The binder covered a surface of the bacterial citrate lyase acyl carrier protein made of three adjoining parts: an exposed β-strand edge, the loop leading into it, and one face of a neighbouring helix. The binder was a nanobody (VHH) of 119 residues, and numbering here is sequential along each chain.

Target sequence: MMSVIDKEENTRKVGQAGTLEPNDVLIRVEPRETGSGVFIDLTSSVKDQYGEAIRRSLLAVVAEQKASDIYITVIDRGAFDCTIRARLLTALTQAGAVGKRRPSAGK

Starting binder sequence: EVQLVESGGGLVQPGGSLRLSCAASGFTFSSINMSWVRQAPGKGLEWIGRISTGGSTKYNPSLQSLVTISRDNSKNTLYLQMNSLRAEDTATYYCARESDGVPGIYEYWGQGTTVTVSS

In silico complex, binder last:
């Protein structure tokens, strides 16, 4: 396994974090074709009250991690903001959307 | 409120053609990039392509020869032309709208229109 660290590997795969339990959020991140963009599909038991705040949190993490070309499914059961952010970061990491630090600015 | 309504789906025979429409309201359609995506039964989401406000298109390379995206800003309508349809093109087709101020992120979706390709 040692020589693979010298090569540019793209190990993007499905990432998933969280549960459907009350006060949790289930987030799935699926890599998609280059150039496709980011698609967010939000379902939430509190969508009428907090949907915009949840969206802002999801968008903030996507922007911070410079994620691209992924499909994000979010099923929220009333999770706190910190839980939503943590689950998304975990799912992005599992999907390989965070693992490599490429120069994103100026490229 | 943002609304996207797809139409034009139905049953079509293999080798056939179909044009789908997406009627948009609740936002300035001419100022927003749009995408088409699809989901086959039991499968994940597949990106078809996108069209910019200026009409420039980019397609999923695996579908590029089969599809054409266009827009008519005077009618607030997005179109997807599909040709040479095959059974594997059976799916629900959705249009999606780019989020305000966040390029490349699509969070507004229609309800979808179903295309069934069957002999």
């Amino acid at each position: 396994m040692m020589s693979v660290i010298d090569k540019e590997e793209n190990t993007r795969k499905v990432g998933q974090a969280g549960t459907l339990e009350p006060n949790d959020v289930l987030i799935r991140v699926e890599p998609r074709e280059t150039g496709s963009g980011v698609f967010i599909d939000l379902t939430s038991s509190v969508k009428d009250q907090y949907g915009e705040a949840i969206r802002r949190s999801l968008l903030a993490v996507v922007a911070e991690q410079k994620a691209s070309d992924i499909y994000i499914t979010v099923i929220d059961r009333g999770a706190f903001d910190c839980t939503i952010r943590a689950r998304l970061l975990t799912a992005l990491t599992q999907a390989g959307a965070v693992g490599k630090r490429r120069p994103s600015a100026g490229k | 409120e943002v609304q996207l309504v797809e139409s034009g789906g139905g049953l079509v025979q293999p080798g056939g053609s179909l044009r789908l429409s997406c009627a948009a309201s609740g936002f300035t359609f001419s100022s927003i990039n749009m995408s088409w995506v699809r989901q086959a039964p039991g499968k994940g989401l597949e990106w078809i392509g996108r069209i910019s406000t200026g009409g420039s298109t980019k397609y999923n390379p695996s579908l590029q020869s089969l599809v054409t995206i266009s827009r008519d800003n005077s009618k607030n309508t997005l179109y997807l032309q599909m040709n040479s349809l095959r059974a594997e093109d059976t799916a629900t087709y959705y249009c999606a709208r780019e989020s305000d101020g966040v390029p490349g992120i699509y969070e507004y979706w229609g309800q979808g229109t179903t295309v069934t390709v069957s002999s």

In the starting design, Gly104 and Tyr106 of the binder's CDR3 loop formed backbone hydrogen bonds with the target strand, which carried Val38, Phe39 and Ile40. The binder's Tyr106 and framework residues Val37, Leu45, Trp47 and Trp109 gathered around target Phe39, while other CDR3 side chains reached the helix.

All structures and outcomes were computed rather than measured, with binding judged from the predicted interfaces. Each mutant was made from the best design so far, called the reference, and compared with it.

## Mutant 1: I105L

Probably, going by the prediction, I105L left the binder holding the target far less tightly. Ile105 of CDR3 had lain between strand and helix, against target Val38, Ile40, Leu59 and Val62. With leucine, the binder could not be placed reliably. The two side chains are equal in size but branch at different carbons, which suggested that shape mattered at this hydrophobic site. The starting design remained the reference.

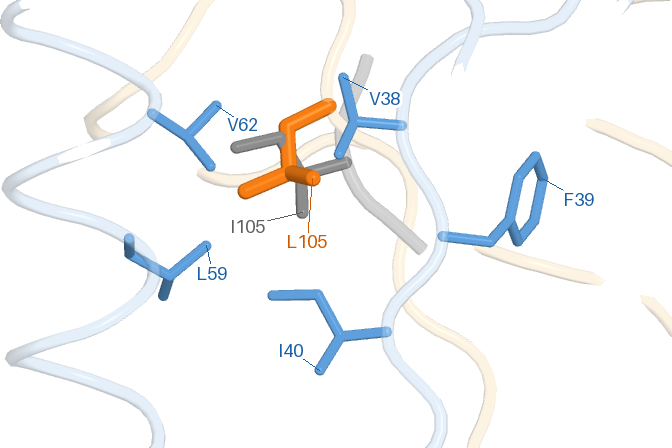
I105L beside target Val38, Phe39, Ile40, Leu59 and Val62, with the old side chain gray, the new one orange and target residues blue. Here and below, any dashes link polar atoms that lie close in one sampled model; a bond that most other predictions lack is treated as absent in the text.

## Mutant 2: E107D

The computed verdict on E107D was reduced binding. Glu107 of CDR3 had rested against Arg55 of the target helix and formed a salt bridge with it. Aspartate keeps the charge but has one methylene fewer, and so perhaps offered less nonpolar surface to the helix. The mutant's position on the target was too uncertain to confirm this, and the edit was dropped.

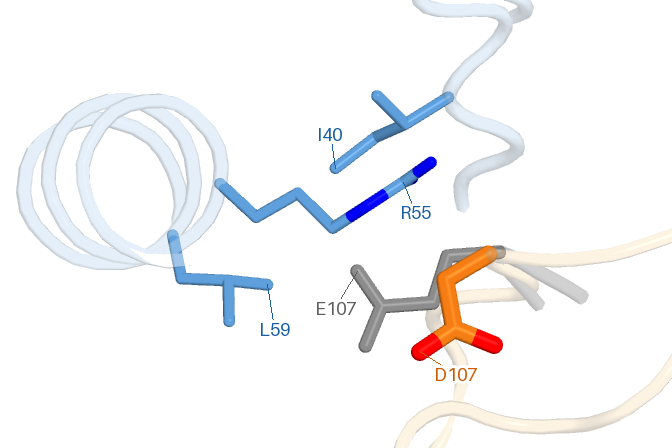
E107D with target Ile40, Arg55 and Leu59.

## Mutant 3: E107T

E107T could be called a winner for predicted binding, by a wide margin. The salt bridge to target Arg55 was gone, but threonine still lay against that residue, hydrogen-bonded to it through the binder's backbone, and also touched target Ile40 and Leu59. Binder Val102 gained contact with Leu59 as well.

Threonine is compact, carries a methyl group and favours an extended backbone. A close fit between strand and helix was apparently worth more than the ion pair. This mutant became the reference.

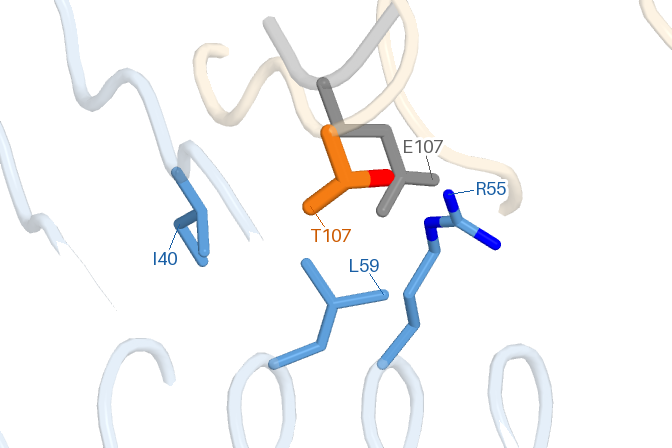
E107T with target Ile40, Arg55 and Leu59.

## Mutant 4: Y108R

In the computational screen, Y108R was predicted to strengthen binding. Tyr108 of CDR3 had leaned on target Glu52 and Arg55, with a hydrogen bond to the glutamate. Arginine formed a salt bridge to Glu52 instead, although it brought a positive charge near Arg55. Binder Ser35 and Ala96 eased away from target Phe39, and Trp109 lost its hydrogen bond to the backbone of target Ile40. The new ion pair seemed to outweigh these costs, and Y108R joined E107T in the reference.

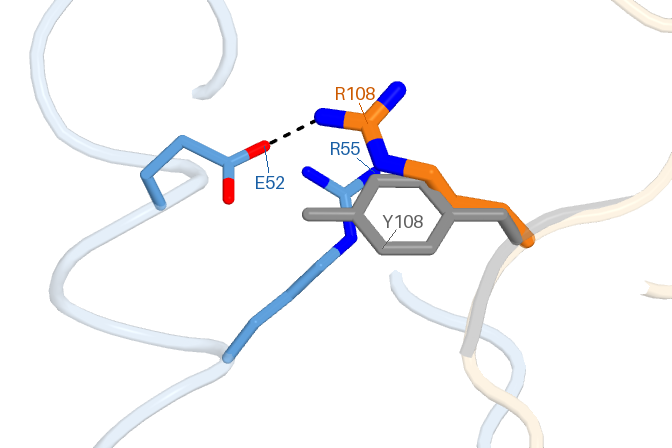
Y108R with target Glu52 and Arg55.

## Mutant 5: G101E

As modelled, G101E probably left the binder holding the target about as tightly. Gly101 of CDR3 had made no consistent contact, and glutamate only grazed target Arg56 and Leu59. Elsewhere, binder Ser35 and Ala96 returned to target Phe39 and Val102 reached target Ala63, while Ser99 and Ile105 lost touch with target Leu59. These gains and losses may have cancelled. The edit was not retained.

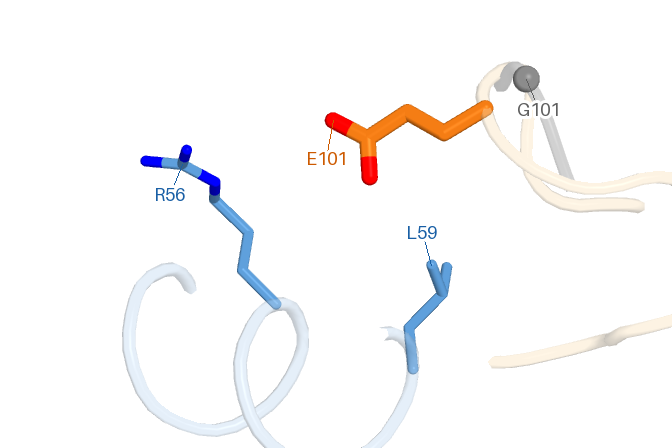
G101E with target Arg56 and Leu59.

## Mutant 6: T107D

For T107D, the predicted verdict was reduced binding. Binder Thr107 had fitted against target Ile40, Arg55 and Leu59, whereas aspartate made only a backbone hydrogen bond to Arg55. Binder Trp109 also parted from Ile40, though Ser35 and Ala96 regained target Phe39. The restored negative charge produced no salt bridge, and a carboxylate was presumably a poor substitute for a methyl group beside two aliphatic side chains. Threonine stayed.

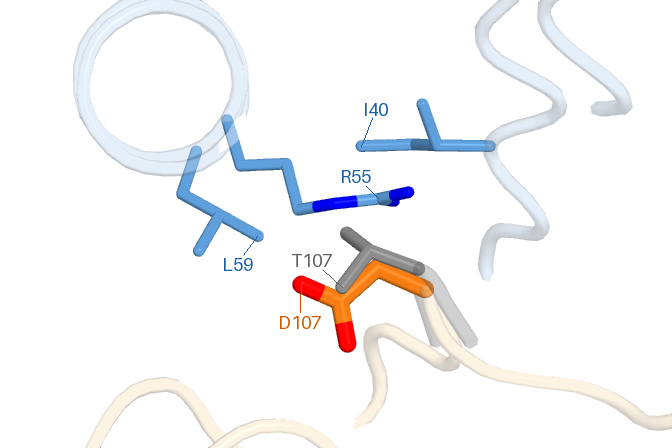
T107D with target Ile40, Arg55 and Leu59.

## Mutant 7: I105L

I105L, now on the background of E107T+Y108R, counted as a heavy loser for predicted binding. Leucine still met target Val38, Ile40 and Leu59 but lacked isoleucine's contact with Val62. Moving the branch away from the β-carbon may both have spoiled the fit and made the extended backbone less favourable. The reference was unchanged.

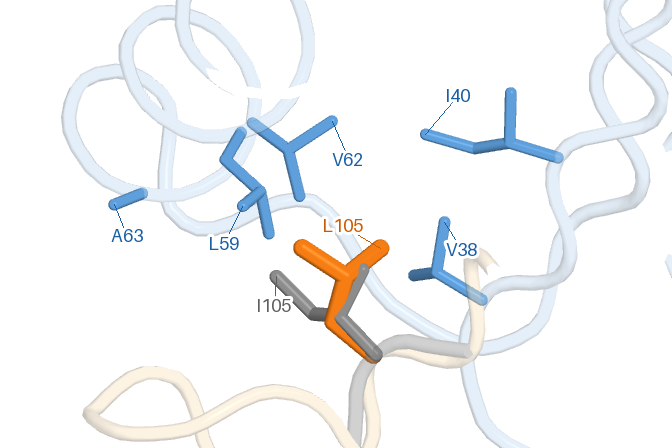
I105L with target Val38, Ile40, Leu59, Val62 and Ala63.

## Mutant 8: R108Q

The screen predicted that R108Q would weaken binding. Binder Arg108 had paired with target Glu52, while the shorter, neutral glutamine found no lasting partner. The edit also removed the like charge near target Arg55, so attraction to Glu52 appeared to matter more than that repulsion. Arginine was kept.

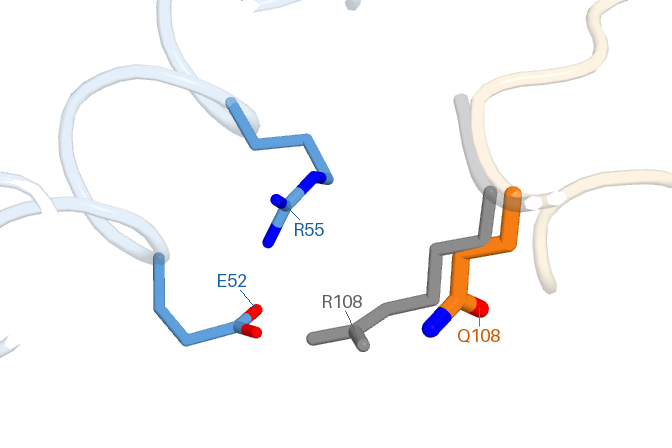
R108Q with target Glu52 and Arg55.

## Mutant 9: Y106I

Probably, by the calculation, Y106I left the binder much more loosely bound. Tyr106 of CDR3 had served two purposes, with its backbone hydrogen-bonded to target Val38 and Ile40 and its side chain against Phe39. The isoleucine mutant gave no dependable arrangement of the complex. Since isoleucine can make the same backbone bonds, loss of the broad aromatic ring was the likelier cause. The reference retained tyrosine.

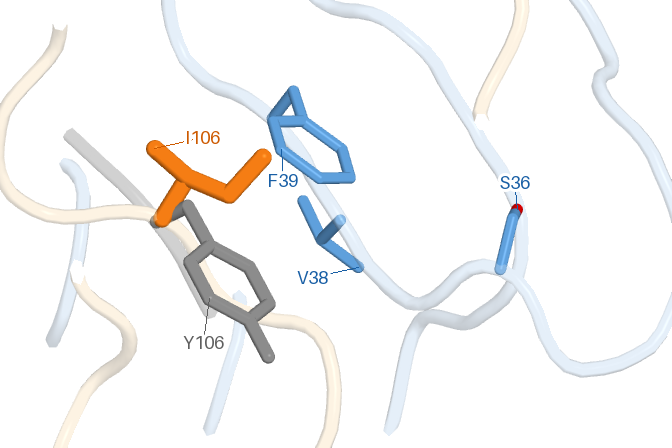
Y106I, laid onto the earlier design's pose, with target Ser36, Val38 and Phe39.

## Mutant 10: G104D

The modelled verdict on G104D was greatly reduced binding. Gly104 of CDR3 had been joined to target Val38 by a hydrogen bond between their backbones, and with aspartate no trustworthy binding geometry emerged. Glycine permits close approach and backbone angles that other residues adopt poorly. A charged side chain could have interfered with either, and the edit was set aside.

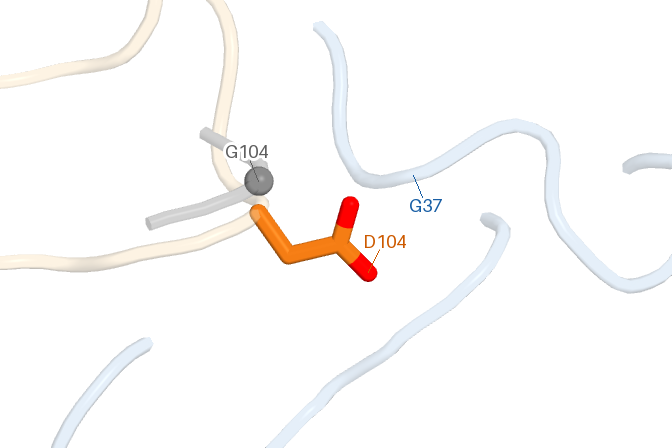
G104D with target Gly37.

## Mutant 11: I105V

I105V came out a winner for predicted binding. Although one carbon smaller, valine touched the same target residues as isoleucine: Val38, Ile40, Leu59 and Val62. The contacts alone therefore did not explain the gain. Valine preserves the β-branch that leucine lacks, and may have fitted the space with less crowding. The reference now carried I105V+E107T+Y108R.

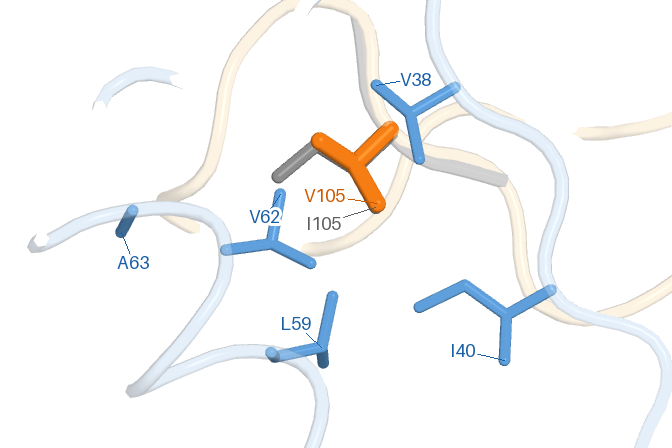
I105V with target Val38, Ile40, Leu59, Val62 and Ala63.

## Mutant 12: G101E

Screened on this new reference, G101E was predicted to leave binding essentially unchanged. Where the binder's glycine had lacked a stable partner, glutamate lay against target Leu59, but binder Val105 lost its contact with target Val62. Position 101 seemed peripheral enough to accept glutamate without profiting from it. The reference kept glycine.

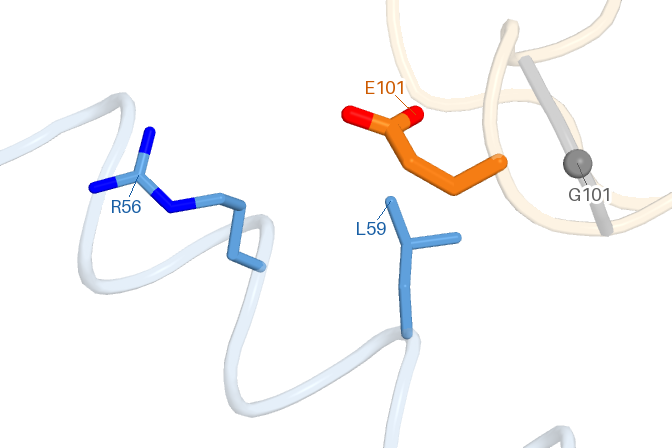
G101E with target Arg56 and Leu59.

## Mutant 13: T107Y

According to the prediction, T107Y probably left the binder attached far less tightly. Tyrosine kept threonine's contacts with target Ile40 and Arg55 and hydrogen-bonded to the Arg55 backbone, but missed Leu59. Binder Arg108 left target Glu52 and Arg55, instead touching Asp41 and forming a backbone bond with Ile40. Binder Val105 lost target Val62, while Ala96 gained target Phe39.

The large ring appeared to displace its neighbours, and the new hydrogen bonds evidently did not repay the lost salt bridge and hydrophobic contacts. The edit was discarded.

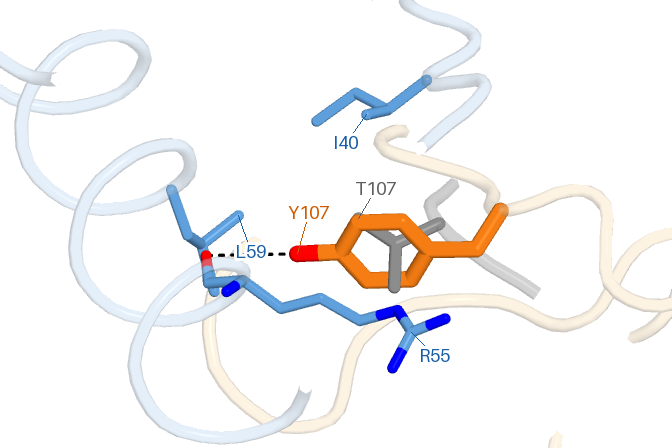
T107Y with target Ile40, Arg55 and Leu59.

## Mutant 14: A96R

The verdict on A96R was a large reduction in expected binding. Ala96, at the base of CDR3, had only brushed target Phe39, and the arginine mutant could not be positioned with any certainty. A light contact need not mean spare room. Several binder residues already surrounded Phe39, and a long, charged side chain plausibly crowded them. Alanine remained.

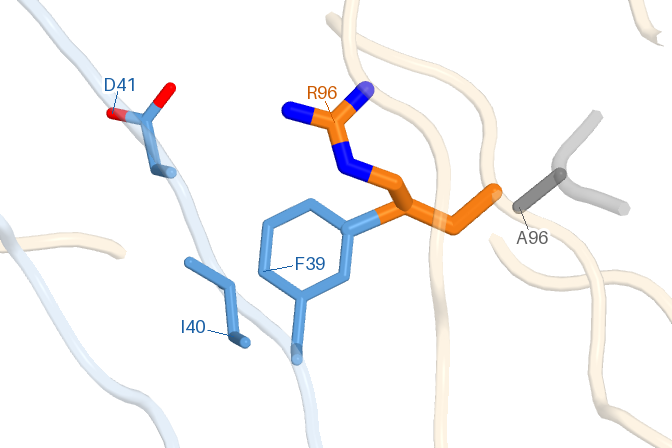
A96R with target Phe39, Ile40 and Asp41.

## Mutant 15: S99P

S99P ranked as a loser for predicted binding, and by a long way. Ser99 of CDR3 had touched target Leu59 and proline did the same, so the contacts offered no explanation. Proline restricts the backbone and removes its amide hydrogen, which might have disfavoured the bound shape of the loop. The edit was not carried forward.

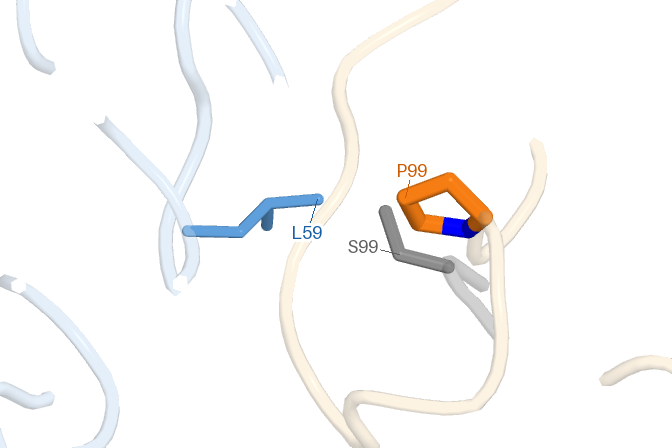
S99P with target Leu59.

## Mutant 16: A96Q

In the computational screen, A96Q was predicted to weaken binding sharply. The binder's alanine had sat at the fringe of target Phe39, and glutamine yielded no reliable model of the complex. Because a neutral residue fared much as arginine had, positive charge alone was unlikely to be the problem. Bulk or polarity beside the ring could account for both results. The reference stood.

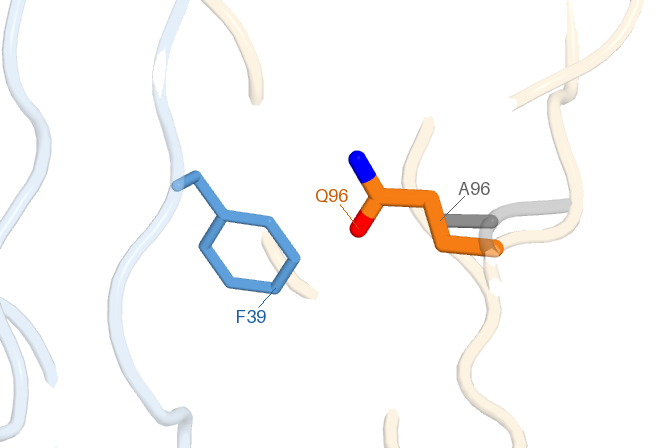
A96Q with target Phe39.

## Mutant 17: V105M

Probably, as computed, V105M left the binder with a far weaker hold. Methionine kept valine's contacts with target Val38, Leu59 and Val62 but not Ile40. Binder Ser99 also lost Leu59, while Ala96 and Arg108 settled against target Phe39 and Arg55, respectively. Like leucine, methionine is hydrophobic without a β-branch, which supported the inference that this site selected for shape. Valine was retained.

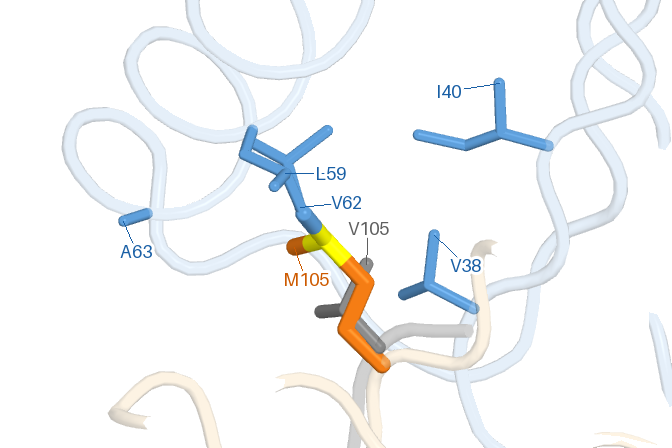
V105M with target Val38, Ile40, Leu59, Val62 and Ala63.

## Mutant 18: S35A

The predicted verdict on S35A was much reduced binding. Ser35 of CDR1 had made glancing contact with target Phe39. Alanine made no persistent contact, and binder Val105 slipped from target Val62. Such small changes hardly explained so large an effect, although the hydroxyl may have helped to organize the binder's own surface around Phe39. The reference kept serine.

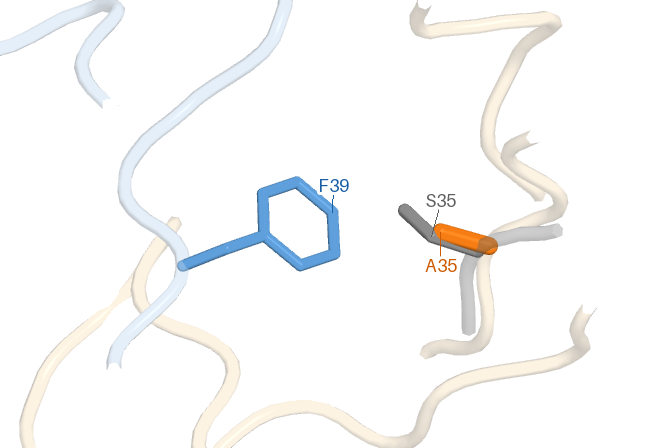
S35A with target Phe39.

## The final design

The best design of the series was mutant 11, carrying I105V+E107T+Y108R. It was predicted to bind far better than the starting design, and its interface was modelled with confidence.

Final binder sequence: EVQLVESGGGLVQPGGSLRLSCAASGFTFSSINMSWVRQAPGKGLEWIGRISTGGSTKYNPSLQSLVTISRDNSKNTLYLQMNSLRAEDTATYYCARESDGVPGVYTRWGQGTTVTVSS

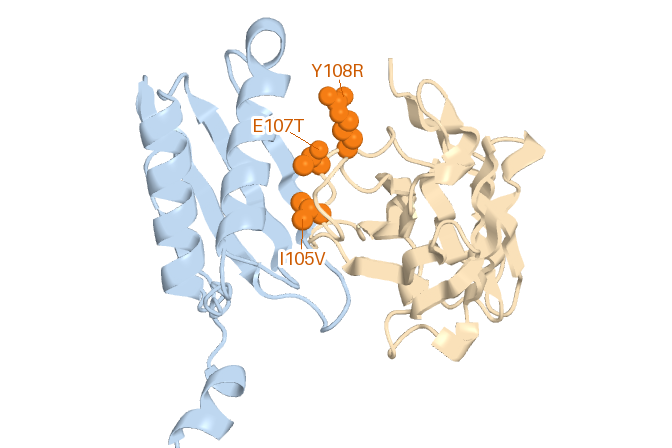
The whole final complex, with the target pale blue, the binder pale orange and the side chains changed by I105V+E107T+Y108R as orange spheres.

The predictions favoured a binder whose CDR3 paired with the target strand at Val38 and Ile40, with glycine at binder position 104 and an aromatic tyrosine at 106. Small β-branched residues on either side of that tyrosine, Val105 and Thr107, best suited the largely hydrophobic surface between strand and helix. At 108, a long, positive side chain able to reach target Glu52 was preferred. The binder's Val37, Leu45, Trp47 and Trp109 enclosed target Phe39 but were never varied, and near them the predictions favoured a small alanine at 96 and serine at 35.

Among binder substitutions, the predictions disfavoured leucine or methionine at 105, an acid or a bulky ring at 107, long polar side chains at 96, proline at 99 and aspartate at 104. Of the positions tested, only 101 accepted a change with little effect on predicted binding.